User: What is the target, and where does the binder sit on it?

Target sequence: MIIFNTTYHVDDEIHSDYLDYIRSTFIPQALESGFLYEARLARIVAQHNEPGTSYSLQFRVKNSDTLRLWLNTSGDSLNKELVARFGSKIAGFVTLLEEID

Starting binder: SIKTYKILLTFLKAMFDHVKKQQYRVKRNGDEDDPEDKELIEEFEEKIQAYKEALEKLEKNPDDEELQEELDKLQAEIWELGWEYYKSILSR

In silico complex, binder last:
């Protein structure tokens, strides 16, 4: 089982717009196919005086083949829409996590 | 602000370090390099260097709107490269 994690660093001025879009559009559309499930959005606790806010958005997915299928059918267009909307004010960094017993 | 761009540079460098580590894993395991991955890494290096250079210029001229626009464009382009990198990894 794989966790598809993206860490976003978000400029202060678009914080509310980012959260609204992620909750109302990105997450629902990412979950639509059923390939991704158990969305979790969390703020990453940062040290003092750093501008911007970092977030972790995670989805569970059965395996890397299922993630690849989601990317090819939905994920690429969703990411491109996110970049088109916020690209000058946020950046995302993907990390794939494998659950360890 | 300059401080915002500096934090973004740190974030973008972390993406690049991850990409380089994946390339080294491929070589160590005896797999042949994918030519598309090599091109992506080279493009990463170019854009990260361009970002660093534009930021150094902006530090000396903080009100330069053209440099701010260049940094914004490079940030979005670097993010797209990271996405293409992860798609390439998953296709293997």
């Amino acid at each position: 089982m794989i966790i598809f994690n993206t860490t976003y660093h978000v400029d202060d001025e678009i914080h509310s717009d980012y959260l609204d879009y992620i909750r109302s559009t990105f997450i629902p559309q990412a979950l639509e196919s059923g390939f991704l499930y158990e969305a979790r959005l969390a703020r990453i606790v940062a040290q003092h005086n750093e501008p911007g806010t970092s977030y972790s958005l995670q989805f569970r997915v059965k395996n890397s083949d299922t993630l690849r299928l989601w990317l090819n059918t939905s994920g690429d267009s969703l990411n491109k829409e996110l970049v088109a909307r916020f690209g000058s004010k946020i950046a995302g960094f993907v990390t794939l996590l494998e659950e360890i017993d | 602000s300059i401080k915002t761009y500096k934090i973004l540079l740190t974030f973008l460098k972390a993406m690049f370090d991850h990409v380089k580590k994946q390339q080294y894993r491929v070589k160590r395991n005896g797999d042949e390099d994918d030519p598309e991955d090599k091109e992506l890494i080279e493009e990463f290096e170019e854009k990260i260097q361009a970002y660093k250079e534009a930021l150094e210029k902006l530090e000396k001229n903080p009100d330069d709107e053209e440099l701010q626009e260049e940094l914004d464009k490079l940030q979005a382009e670097i993010w797209e490269l990271g996405w293409e990198y992860y798609k390439s990894i998953l296709s293997r």

Expert: The target is a DUF4286 domain-containing protein from unclassified Bacteroidales. The site for this 92-residue helical minibinder spans strands and neighbouring helices and loops. All structures and binding changes here are computed predictions, unconfirmed by measurement.

User: Does the binder with mutations I7A and S91N outperform the starting design?

Expert: Yes, it is predicted to bind better and becomes the parent. In helix 1, the smaller Ala7 keeps target Glu50 and Pro51 but leaves His9. In helix 3, Asn91 rests against target Arg68, which serine only grazed. Either mutation could be responsible.

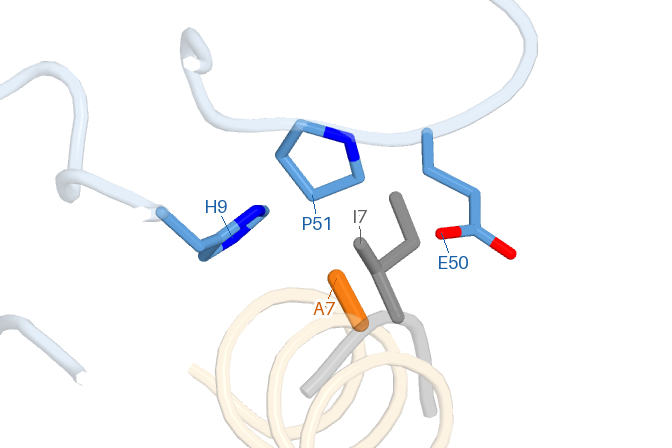
I7A beside target His9, Glu50 and Pro51, with the old side chain gray, the new orange and target residues blue. The close-ups each come from a single predicted structure, whose polar contacts are dashed; the text goes by what most predictions agree on, which may be fewer bonds.

User: Are K87T and L90Q deleterious to binding?

Expert: No, they are predicted to be neutral, and the parent stays. Thr87 gives up a salt bridge to target Asp76, and Gln90 loses target Leu67 while keeping Leu71. That bridge appears dispensable.

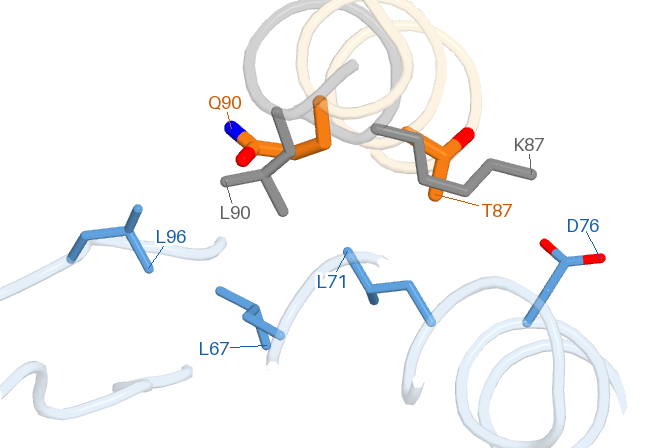
L90Q and K87T with target Leu67, Leu71 and Asp76.

User: In what direction, if any, would Q75L and K87R move binding?

Expert: Downward, by prediction. Leu75 in helix 3 cannot make glutamine's hydrogen bonds to the backbone of target Gly87 and Ile90, while Arg87 keeps the salt bridge. A greasy side chain may suit that polar backbone poorly.

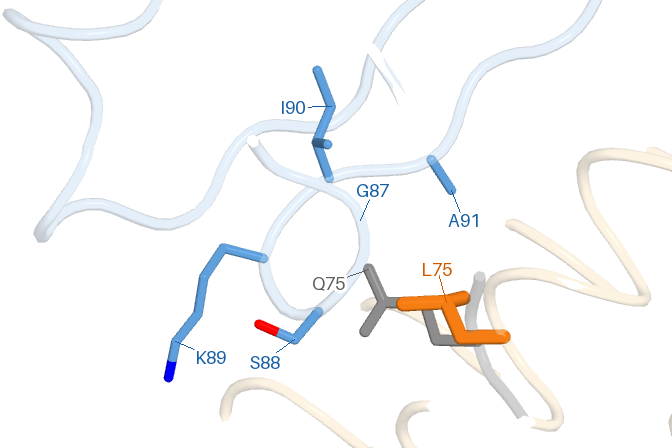
Q75L with target Gly87, Ser88 and Ile90.

User: Does the design with F11L and E80Q outperform the parent?

Expert: No, it is predicted to underperform. Binder Phe11 spreads across target Thr7, Tyr8, His9, Ala91, Gly92 and Phe93, whereas leucine reaches only His9 and Ala91. Gln80 also loses target Val83. The strands probably favor a broad ring, though both losses may matter.

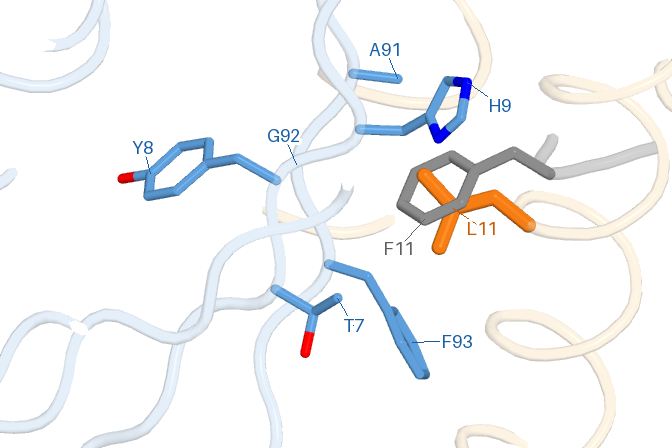
F11L with target Thr7 to His9 and Ala91 to Phe93.

User: Are A76K and Y86F deleterious?

Expert: No, the predicted advantage is large, and this becomes the parent. Lys76 adds target Val83 to alanine's contact with Gly87. Tyr86 met target Val94, while Phe86 also reaches Phe4, Leu67 and Leu96. Dropping the hydroxyl plausibly lets the ring settle into this hydrophobic patch, but neither mutation is tested alone.

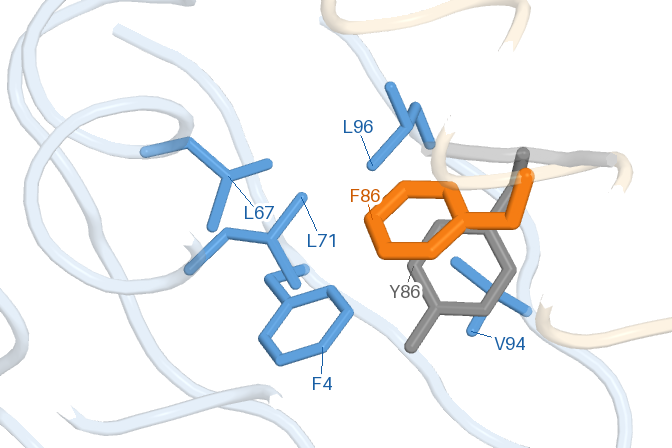
Y86F with target Phe4, Leu67, Val94 and Leu96.

User: Which way, if any, would M15V and F86V move binding?

Expert: Sharply downward, in the prediction. Val15 still meets target Phe93, but Val86 loses target Phe4 and Leu67. Valine is probably too short to fill the patch.

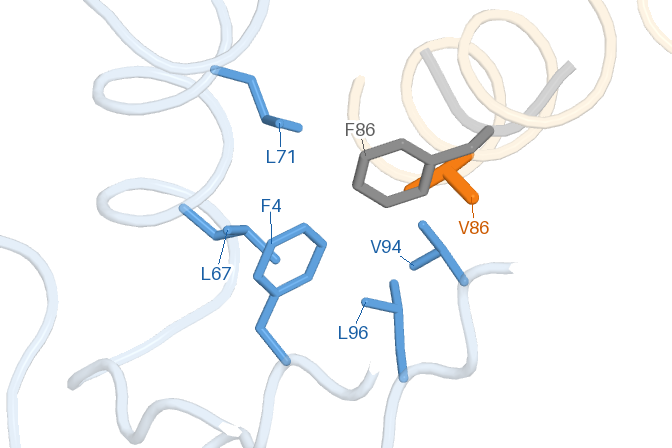
F86V with target Phe4, Leu67, Val94 and Leu96.

User: Is it correct that L8P with K76R outperforms the parent?

Expert: No, it is expected to bind worse. Pro8 nearly loses target His9, and Arg76 keeps target Val83 but leaves Gly87. Proline may also distort helix 1, since it lacks a backbone hydrogen-bond donor.

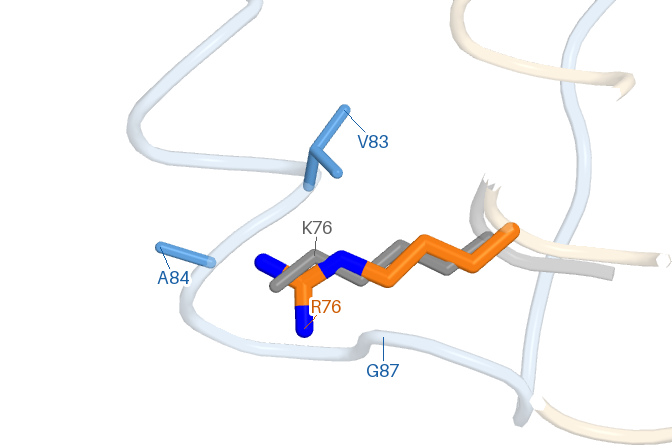
K76R with target Val83, Ala84 and Gly87.

User: Do H18R and L90D harm binding?

Expert: Yes, they are predicted to be deleterious. Arg18 loses histidine's contact with target Thr95 and its hydrogen bond to the Val94 backbone. Asp90 only skims target Ser64, Leu67, Arg68 and Leu71, where leucine nestled. A carboxylate likely suits those leucines poorly.

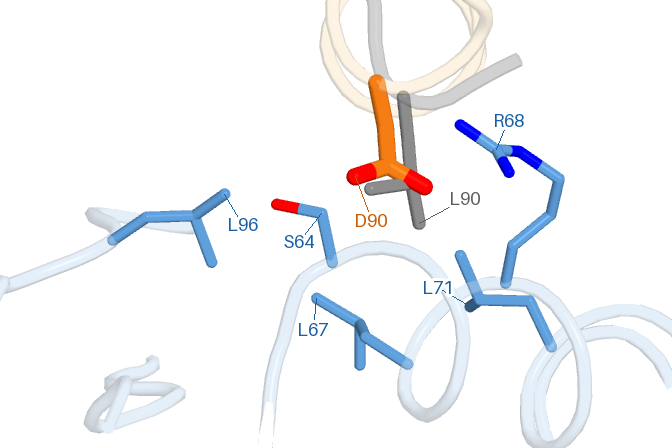
L90D with target Ser64, Leu67, Arg68 and Leu71.

User: Where would K3M and K76M take binding?

Expert: Predicted binding stays put, as does the parent. Met3 keeps target Pro51, and Met76 trades target Val83 for Ser88 while retaining Gly87. Neither lysine's charge seems essential.

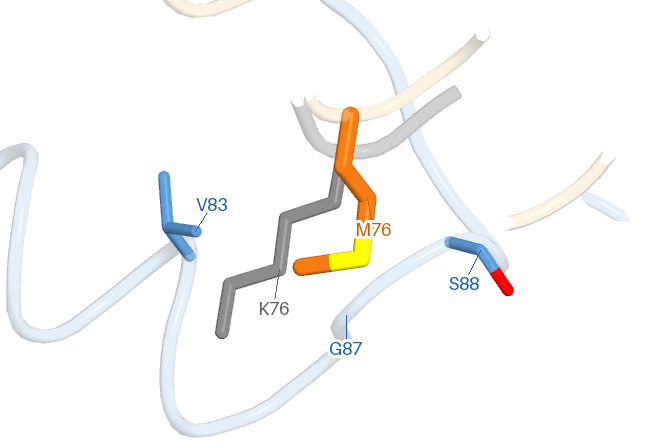
K76M with target Val83, Gly87 and Ser88.

User: Does F86S with N91L beat the parent?

Expert: No, its computed binding is weaker. Leu91 still lies against target Arg68, but small, polar Ser86 keeps only Val94 of the target's hydrophobic patch. Losing the ring is the likelier cause.

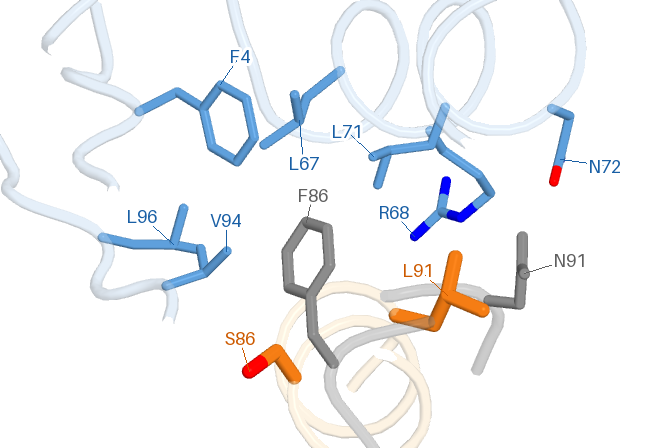
F86S and N91L with target Phe4, Leu67, Arg68, Val94 and Leu96.

User: Are T4I and L8A deleterious?

Expert: No, the prediction is neutral, and neither is kept. Ile4, like threonine, only brushes target Asp11 and Pro51. Ala8 mostly withdraws from target His9, so leucine's contact there seems to add little.

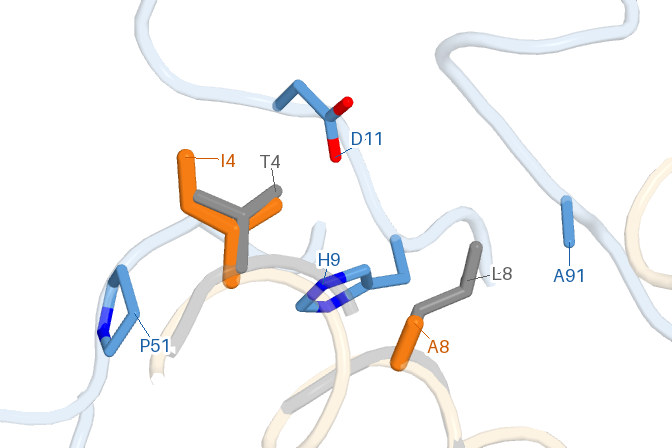
T4I and L8A with target His9, Asp11 and Pro51.

User: In what direction, if any, would K76Y and N91S move binding?

Expert: Downward, as modelled. Tyr76 retains target Val83 and Gly87, but binder Gln75, Trp79 and Glu80 lose contacts with them, perhaps through crowding. Ser91 also loosens the contact with target Arg68, so the cause is unresolved.

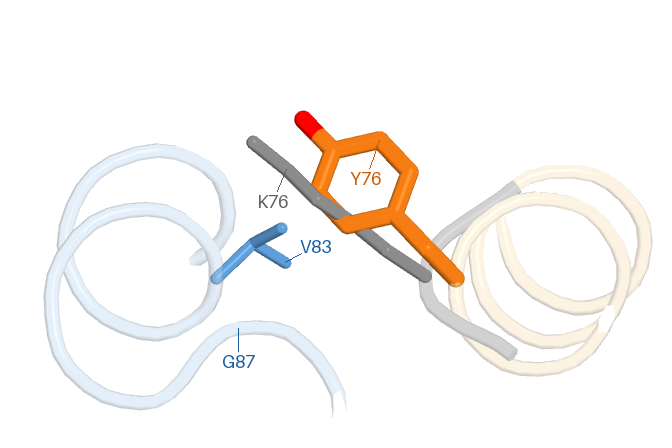
K76Y with target Val83 and Gly87.

User: Does the design with L8M and Q75T outperform the parent?

Expert: Yes, it is predicted to, and it becomes the parent. Met8 keeps target His9 and adds Ile90. Thr75 gives up glutamine's hydrogen bonds to the target backbone, but binder Asp72 gains a salt bridge to target Lys89, and binder Lys76 a backbone hydrogen bond with target Gly87. Losing glutamine's bonds therefore seems insufficient to explain the earlier Q75L design.

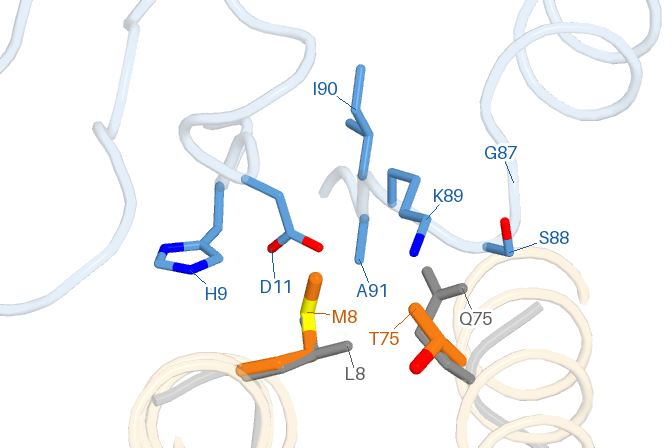
Q75T and L8M with target His9, Gly87, Lys89 and Ile90.

User: Would H18Q and A54T hurt binding?

Expert: No, they are computed to be neutral and are left behind. Gln18 meets target Phe93 as histidine did, and position 54, in helix 2, has no lasting contact with the target.

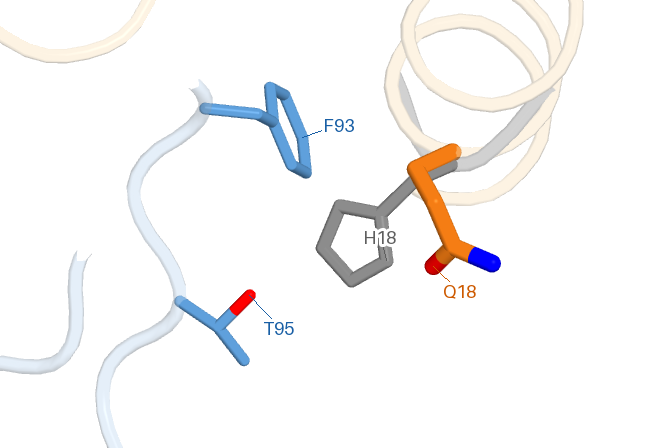
H18Q with target Phe93 and Thr95.

User: Which way, if any, do K3G and K87M shift binding?

Expert: Neither way, by prediction, so the parent stands. Gly3 nearly loses target Pro51. Met87 stays against target Leu71 and Asp76, shedding both the salt bridge and a likely repulsion from target Lys80, which may offset each other.

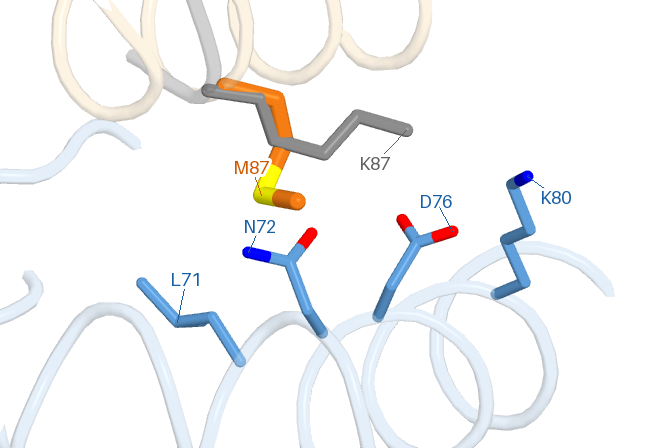
K87M with target Leu71, Asp76 and Lys80.

User: Is it correct that T10K with L90I outperforms the parent?

Expert: No, predicted performance is on par, and neither is kept. Lys10 forms a salt bridge to target Glu50 where threonine had no stable contact. Ile90 keeps target Leu67 and Arg68 and swaps Leu71 for Ser64. The added bridge brings no evident benefit.

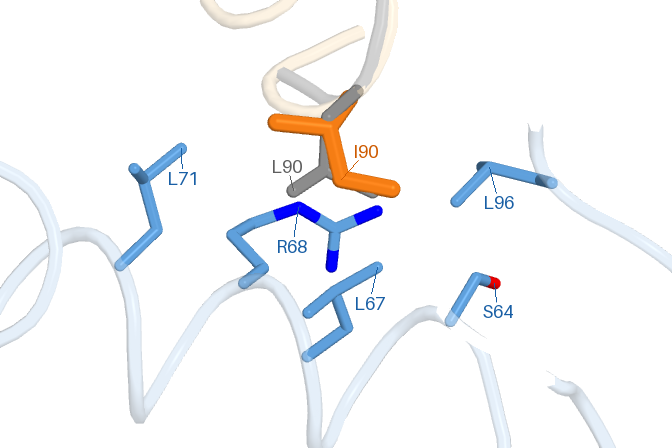
L90I with target Ser64, Leu67, Arg68 and Leu71.

User: Is L90I deleterious when paired with A14Q?

Expert: No, this is also predicted to be neutral, leaving the parent unchanged. Gln14 just reaches target Phe93, and Ile90 preserves leucine's contacts while adding target Ser64. Either hydrophobic side chain seems to serve at 90.

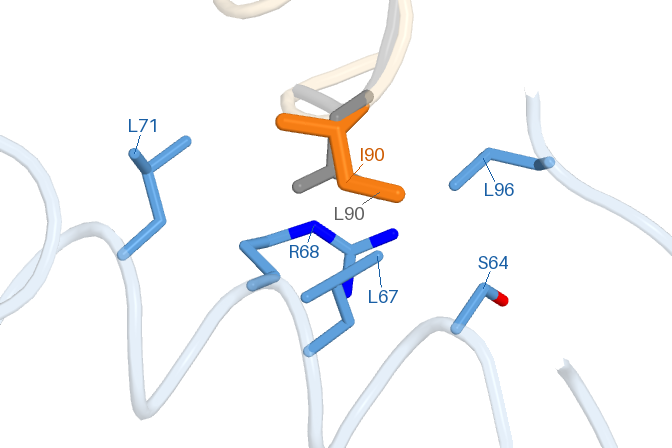
L90I beside target Ser64, Leu67, Arg68 and Leu71.

User: In what direction, if any, would M8S and F86M move binding?

Expert: Steeply downward, in the prediction. Ser8 loses target Ile90 and most contact with His9, and the bonds from binder Asp72 and Lys76 disappear. Met86 keeps phenylalanine's partners and adds target Leu71, though a flexible chain may fill the patch less well. Since Ala8 was tolerated earlier, the contacts only partly explain so large a drop.

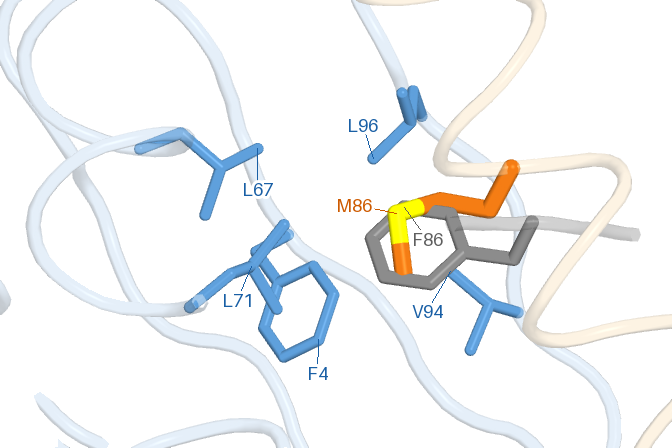
F86M with target Phe4, Leu71, Val94 and Leu96.

User: Does E43Q with A54T outperform the parent?

Expert: No, modelled binding is on par, and the parent stays. Both positions lie in helix 2 and make no persistent target contact before or after.

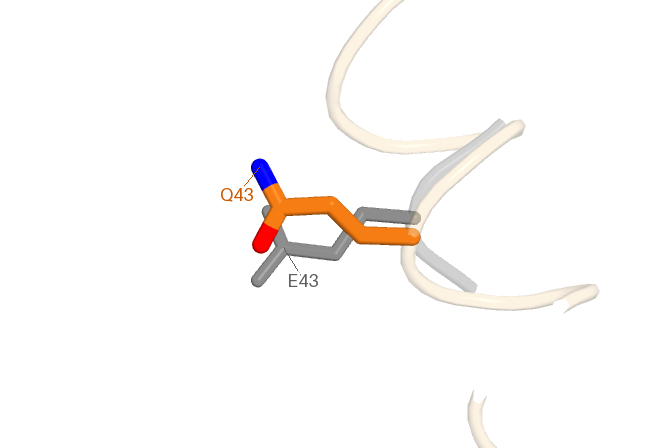
E43Q, with no target residue near enough to draw.

User: Which design is best overall?

Expert: The one carrying I7A, L8M, Q75T, A76K, Y86F and S91N. It is predicted to bind far better than the start, with a confidently modelled interface.

Final sequence: SIKTYKAMLTFLKAMFDHVKKQQYRVKRNGDEDDPEDKELIEEFEEKIQAYKEALEKLEKNPDDEELQEELDKLTKEIWELGWEYFKSILNR

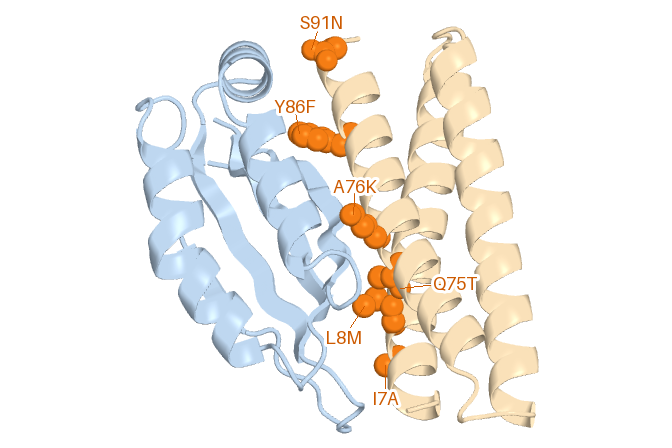
The final complex, with the target pale blue, the binder pale orange and side chains that differ from the start as orange spheres.

User: What does this target want from a binder?

Expert: The predictions favor hydrophobic packing from helices 1 and 3: phenylalanine at 86 against target Phe4, Val94 and Leu96, phenylalanine at 11 across the strands, and leucine or isoleucine at 90 beside target Leu67. Binder Trp79 and Trp83 also make broad contacts, though neither is varied.

Around that core, they favor binder Ala7, Met8, Thr75, Asn91 and a flexible lysine or methionine at 76, each judged only alongside another mutation. Salt bridges from positions 10 and 87 show no clear benefit, nor do the helix 2 mutations.

With the same caution about pairs, the predictions argue against replacing the rings at 11 and 86, and against aspartate at 90, leucine at 75, tyrosine or arginine at 76, and proline or serine at 8.